Mutations in a nanobody designed against an XdhC family protein

Target, an XdhC family protein from a Thermoanaerobaculia bacterium (possibly a single domain of it): MTETVDSLLAASAAEGETVALATVVAGPGTGSRLLVWPAGHTFGDLGWPRLNQRVALYAEQMFDRGAGAPLIKRFAVPGAAEAEVRIDFLSGTAR

Starting nanobody (VHH): QVQLVESGGGLVQAGGSLRLSCAASGSISSILVMGWYRQAPGKQRELVAVINSGGNSNYADSVEGRSTISSDNAKNTVYLQLSSLKPEDTAVYYCNAIILFRGGPPGFGEYWGQGTQVTVSS

Here is the predicted structure of the unmutated complex.
């Protein structure tokens, strides 16, 4: 079985799980994606281990606060640059 | 299959306004998130605005105060109103959506439109 961001999104939807999908939408790493579950585990890579960790922590905090709106947040990355990351909170129980 | 079709682009003079539309069609259970991106020649694609099914929205700094994203859930359509247009707003504007499928195994899909050209002349 080959796990990808898309296959794990499908599995989360099938089980009714809520998951956060982080996408770099501007800056270094544009197009990279990371999944974050409420329990704190992740899948994917935004380009740097520290960026992955910071985004995962932020998403976990937003799960605790019940955030549902799409979020846009900038994170510092190596080279005095910033990555702009969009975070969507997705649930298979969209009723 | 899901299709996203943008409309409303065109040539407009600086200071003018446009309303872009993106209609989703096909085998859709629900639309969870819709958004707009743009790409000017020689530049990276950038986020413009995003809205979820509950009507909550966020904007990139470059367009905040000059744009409004809204949705019409009955028509599976999202709108982007752009005002006070400047030549630097010239770009291809792309619709993006995250859509839940139900029918067989449920799943999320991410879809992109083909883009609509906005050209702002002085």
């Amino acid at each position: 079985m080959t796990e990808t961001v898309d296959s794990l999104l499908a599995a989360s939807a099938a089980e009714g799980e809520t998951v956060a999908l982080a996408t770099v939408v501007a800056g270094p790493g544009t197009g990279s994606r990371l999944l974050v579950w409420p329990a704190g585990h992740t899948f994917g890579d935004l380009g740097w281990p520290r960026l992955n960790q910071r985004v995962a922590l932020y998403a976990e905090q937003m799960f605790d606060r019940g955030a549902g709106a799409p979020l846009i947040k900038r994170f510092a990355v190596p080279g005095a640059a910033e990555a702009e990351v969009r975070i969507d909170f997705l649930s298979g129980t969209a009723r | 299959q899901v299709q996203l079709v943008e409309s409303g682009g065109g040539l407009v003079q600086a200071g003018g306004s446009l309303r872009l539309s993106c209609a989703a069609s096909g085998s859709i259970s629900s639309i969870l998130v819709m958004g707009w991106y743009r790409q000017a020649p020689g530049k990276q694609r950038e986020l413009v605005a995003v809205i979820n099914s509950g009507g909550n929205s966020n904007y990139a700094d470059s367009v905040e105060g000059r744009s409004t994203i809204s949705s019409d859930n009955a028509k599976n359509t999202v709108y982007l109103q752009l005002s006070s247009l400047k030549p630097e707003d010239t770009a291809v504007y792309y619709c993006n959506a995250i859509i839940l499928f139900r029918g067989g195994p449920p799943g999320f899909g991410e879809y992109w439109g083909q883009g609509t050209q906005v050209t702002v002349s002085s």

The site comprised a helix (target D6 to A14), a set of strands (including target L21, V25, R33, I72, R74, R86, D88 and L90) and loops around target G68 to P70 and S91 to R95. Residues are numbered sequentially along each chain, without an antibody numbering scheme. All structures and all changes in binding were computed predictions, and none was checked by experiment.

In the starting model, the nanobody's CDR1 and framework lay against the strands, CDR2 met the target's G68 to P70 loop, and CDR3 reached across the strands to the helix. Each design added one mutation to the incumbent, the best design up to that point, and was compared with it.

G107W, in CDR3, caused a large predicted loss of binding. The glycine had only grazed target A10 and A13, and with tryptophan no reliable complex was modelled. The loop may have lacked room for an indole or needed glycine's backbone freedom. The starting design remained the incumbent.

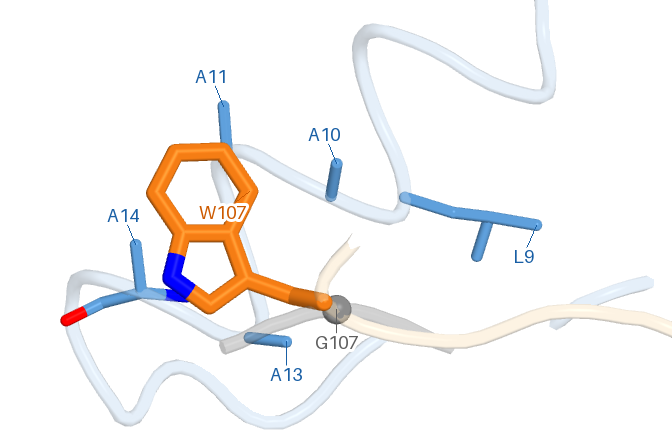
G107W laid onto the earlier pose near target L9, A10, A13 and A14, with the old side chain in gray, the new one in orange and target residues in blue. Throughout, dashed lines are the polar contacts of just the one model drawn; the description keeps to bonds found in a majority of the models.

With I98L, also in CDR3, predicted binding was stronger, and the mutation was carried forward. Isoleucine had packed against target D88 and L90, whereas leucine made only light contact with these and with target L21, R33 and R86. Binder F108 gained target A10 but left L90, while binder L100 and P106 lost target G92 and A14, respectively. These contacts did not explain the gain, although moving the side chain's branch away from the backbone may have let CDR3 settle differently.

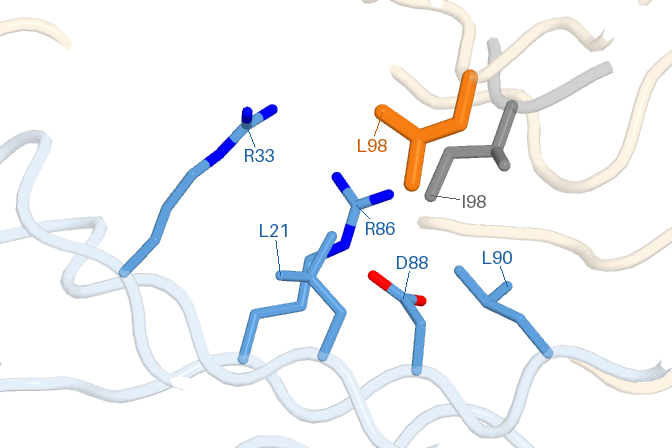
I98L with target L21, R33, R86, D88 and L90.

F108I left predicted binding essentially unchanged and was not kept. In the incumbent, this CDR3 phenylalanine rested on D6, L9 and A10 of the target helix, and isoleucine retained L9 and A10. Binder L100 and P106 picked up helix contacts, while binder N96 lost its hydrogen bond to target R86. An aliphatic side chain could apparently replace the ring in this background.

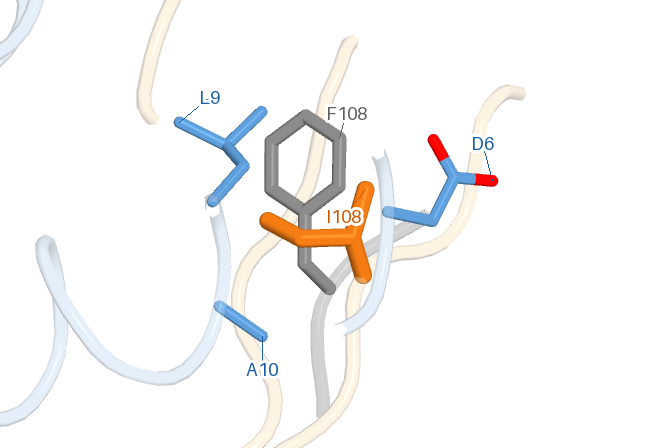
F108I with target D6, L9 and A10.

Predicted binding was far weaker with F108Q, which was discarded. Where phenylalanine had covered target D6, L9 and A10, glutamine gave no dependable docking arrangement. Taken with the isoleucine result, this suggested that the position needed a nonpolar group, since an amide is costly to bury against leucine and alanine.

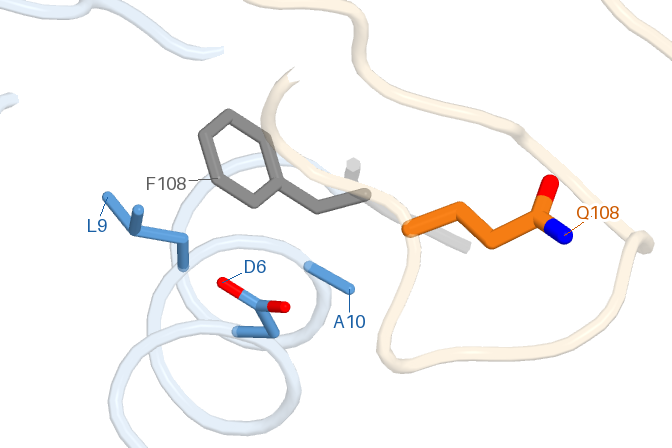
F108Q laid onto the earlier pose, with target D6, L9 and A10.

P106W produced a large predicted gain and joined I98L in the incumbent. The CDR3 proline had scarcely reached target A10. Tryptophan packed against target A10, A13, A14 and G92, and binder F108 regained target L90. Alanines leave a low, nonpolar face on a helix, and the broad indole probably covered it much better than proline could.

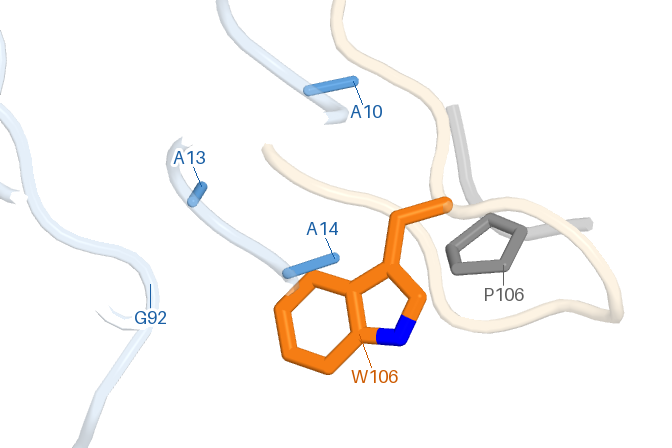
P106W with target A10, A13, A14 and G92.

N56E, in CDR2, strengthened predicted binding and was retained. Asparagine and glutamate both lay against target A69, and no new salt bridge appeared. The added negative charge might have acted over a longer range, but the contacts left the gain unexplained.

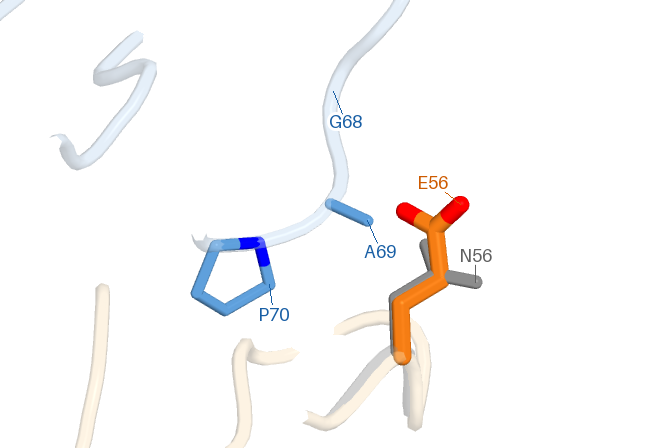
N56E with target G68, A69 and P70.

For L98Y the prediction was weaker binding, so leucine stayed. In the incumbent it packed on target D88 and L90. Tyrosine kept L90, exchanged D88 for L21 and formed a hydrogen bond to target R33. Binder V33 and F108 also gained contacts, but binder W106 came away from target A10 and A13, and binder R102 lost a hydrogen bond that it had been making to the target G92 backbone. The larger ring seemed to win local contacts by displacing the rest of CDR3.

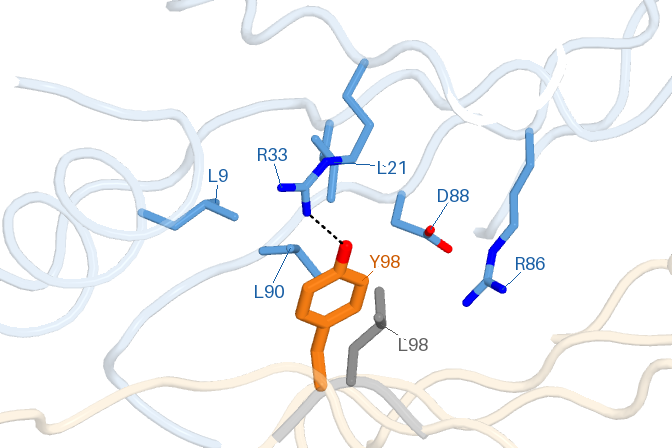
L98Y with target L9, L21, R33, R86, D88 and L90.

A large predicted loss followed N52V, and the CDR2 asparagine was kept. It had hydrogen-bonded to the backbone of target G68 and packed on P70, whereas valine, with no polar side-chain atoms, merely rested on G68. Binder V33 lost target D88, and binder L47 lost target V25 and R86. A new hydrogen bond from binder Q44 to the target G27 backbone did not compensate. Such distant changes suggested that the asparagine helped position the whole nanobody.

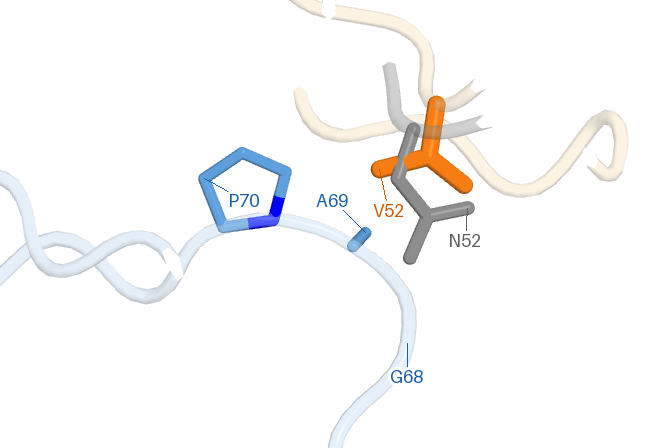
N52V with target G68, A69 and P70.

W106G weakened predicted binding and was rejected. Tryptophan had covered target A10, A13 and A14, but glycine made no consistent contact. Binder L98 also lost target D88, binder F108 lost target L90, and the hydrogen bond from binder R102 to target G92 disappeared. As with the earlier proline, a small residue appeared unable to hold this end of CDR3 against the helix as tryptophan did.

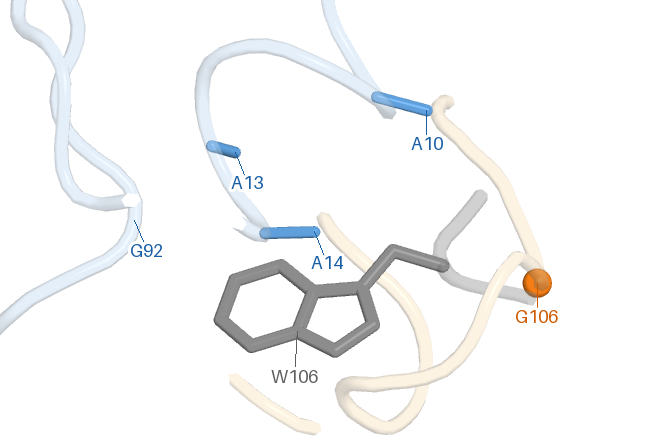
W106G with target A10, A13, A14 and G92.

L100A gave much weaker predicted binding and was also set aside. This CDR3 leucine had packed on target A13, which alanine did not reach. The contacts of binder L98, R102 and F108 that had vanished with W106G vanished again. The loss was large for so modest a direct contact, suggesting that the leucine also supported the shape of the loop.

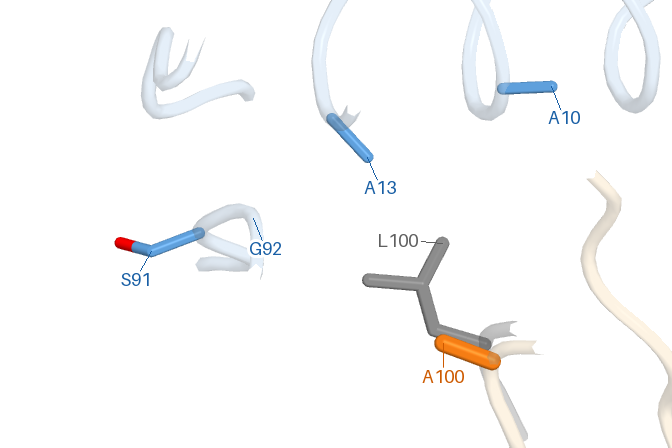
L100A with target A10, A13, S91 and G92.

S30T, in CDR1, made no appreciable difference to predicted binding, and the incumbent stood. Neither serine nor threonine touched the target consistently, so the extra methyl group presumably had nothing to pack against.

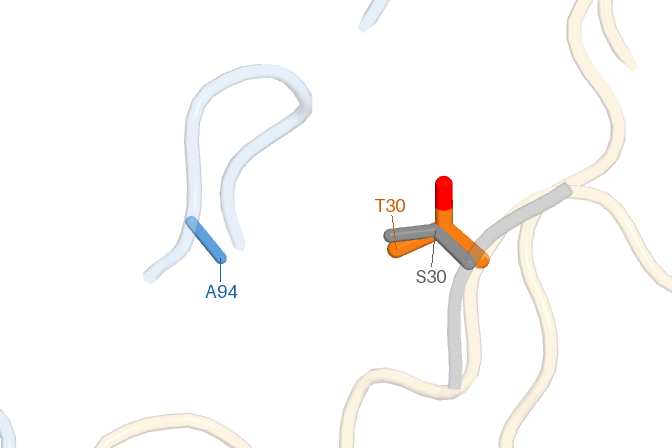
S30T with target A94.

N96R, at the base of CDR3, led to a large predicted loss and was dropped. Asparagine had hydrogen-bonded to target R86, and the arginine variant yielded no trustworthy complex. A long, positive side chain facing another arginine would probably bring both crowding and charge repulsion.

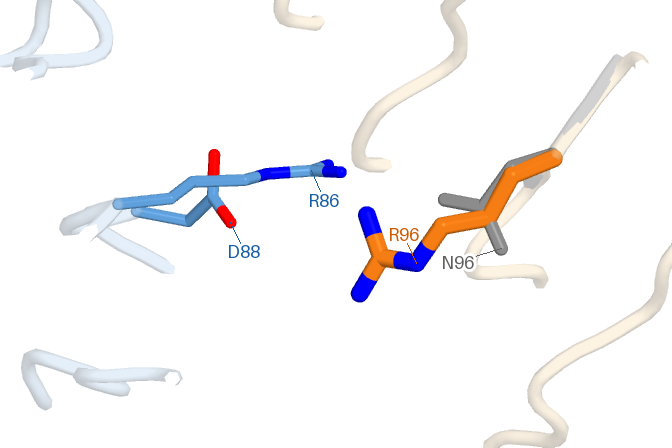
N96R laid onto the earlier pose, with target R86 and D88.

Predicted binding stayed about level with S30N, which was not adopted. Asparagine brushed target A94, where serine had made no lasting contact. As with threonine, the position seemed too peripheral for a small polar substitution to matter.

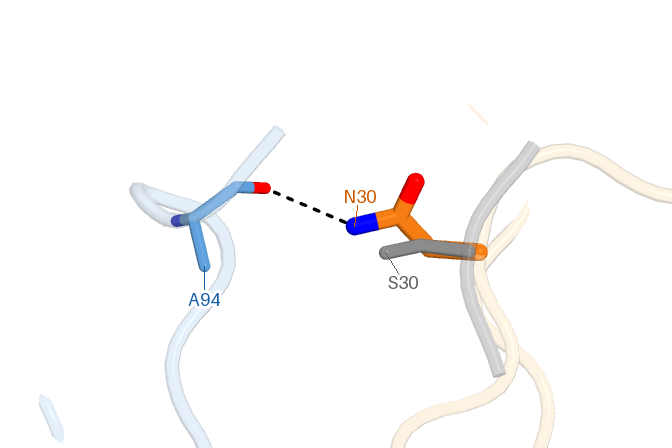
S30N with target A94.

R102Y, in CDR3, brought a predicted loss, and arginine was retained. Its hydrogen bond to the target G92 backbone was lost, tyrosine found no stable contact, and binder W106 slipped off target A10 and A13. A flexible guanidinium-tipped side chain is well suited to reaching a backbone carbonyl, and this link may have helped keep the tryptophan seated.

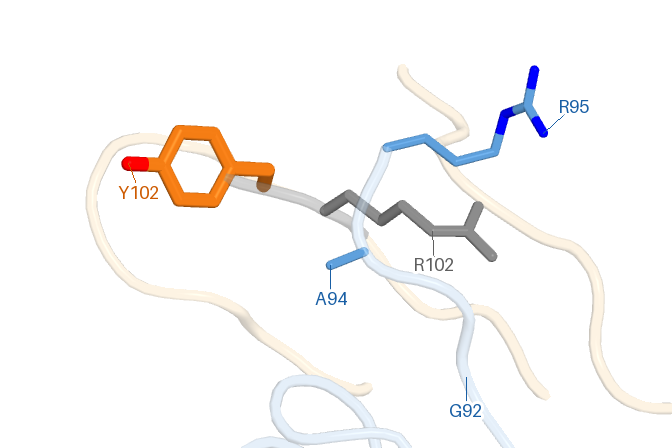
R102Y with target G92, A94 and R95.

F108D made predicted binding far weaker and was rejected. In the current incumbent, phenylalanine bridged the target's helix (D6, L9) and strands (L21, L90). Aspartate only skimmed target D6 and A10, and binder L98, R102 and W106 lost target D88, G92 and A10, respectively. A short carboxylate was probably unable to fill this largely nonpolar patch, and target D6 may have repelled it.

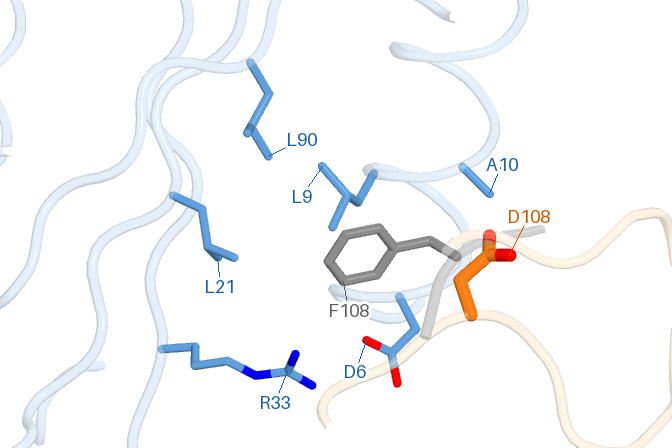
F108D with target D6, L9, A10, L21, R33 and L90.

Y59F, in CDR2, was about neutral for predicted binding and was not carried forward. Both rings lay in marginal contact with target I72, so the hydroxyl appeared to contribute little.

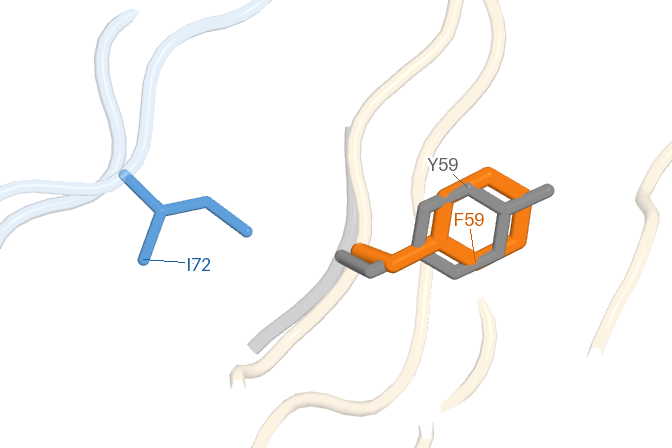
Y59F with target I72.

With F108Y, predicted binding was weaker, and phenylalanine was kept. Tyrosine still packed on target D6 and L9 but no longer on L21 or L90, and binder L98 lost target D88. The hydroxyl was probably poorly accommodated near the strand leucines. The retained ring may explain why the loss was smaller than with glutamine or aspartate.

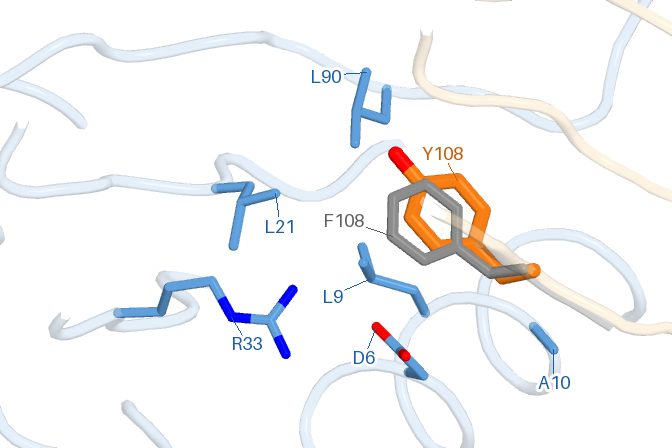
F108Y with target D6, L9, A10, L21, R33 and L90.

N52L resulted in a large predicted loss, leaving the incumbent in place. Leucine preserved the packing on target P70 but not the hydrogen bond to G68. Binder V33 moved from target D88 to L90, and binder E56 and N58 gained packing on the target loop. Meanwhile, binder L47 left target V25, and binder N96 lost its bond to target R86. Since valine had fared similarly, the missing amide was a likelier cause than side-chain shape.

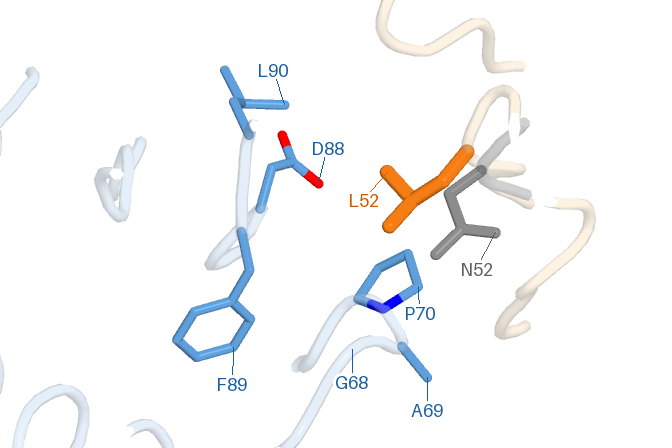
N52L with target G68, A69, P70, D88 and L90.

The best design overall carried N56E, I98L and P106W. Its predicted binding was far stronger than that of the starting nanobody, and its interface was modelled with confidence.

Final nanobody: QVQLVESGGGLVQAGGSLRLSCAASGSISSILVMGWYRQAPGKQRELVAVINSGGESNYADSVEGRSTISSDNAKNTVYLQLSSLKPEDTAVYYCNALILFRGGPWGFGEYWGQGTQVTVSS

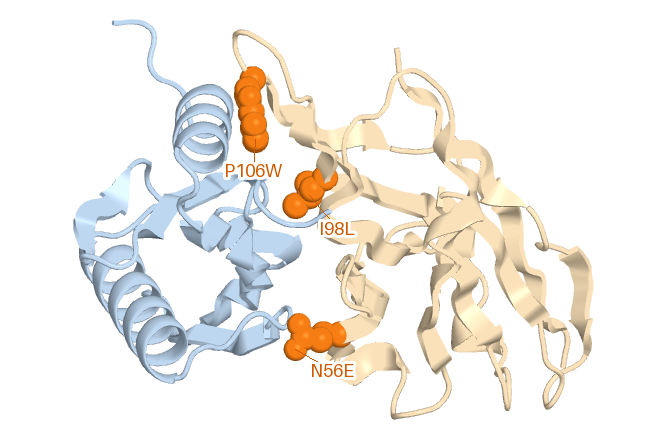
The final complex, with the target in pale blue, the nanobody in pale orange and the side chains that differ from the start as orange spheres.

For this target, the predictions favored a hydrophobic CDR3 spanning helix and strands. This meant tryptophan at binder position 106 over the helix alanines, leucine at 100 against target A13, and leucine rather than isoleucine or tyrosine at 98 over target D88 and L90. Position 108 needed a nonpolar side chain, with phenylalanine retained and isoleucine comparable before W106 was introduced. The predictions also favored the hydrogen bonds from binder N52 to the target G68 backbone, N96 to target R86 and R102 to the target G92 backbone, along with glutamate at 56 for reasons that remained unclear.

Binder L32, V33, Y37, L47, V50, N58 and D61, the last in a salt bridge with target R74, completed the modelled interface but were not varied. Conservative changes at binder positions 30 and 59 mattered little. The predictions argued against polar or charged groups at 108, small residues at 100 or 106, aliphatic replacements at 52, arginine at 96, tyrosine at 102 and tryptophan in place of G107.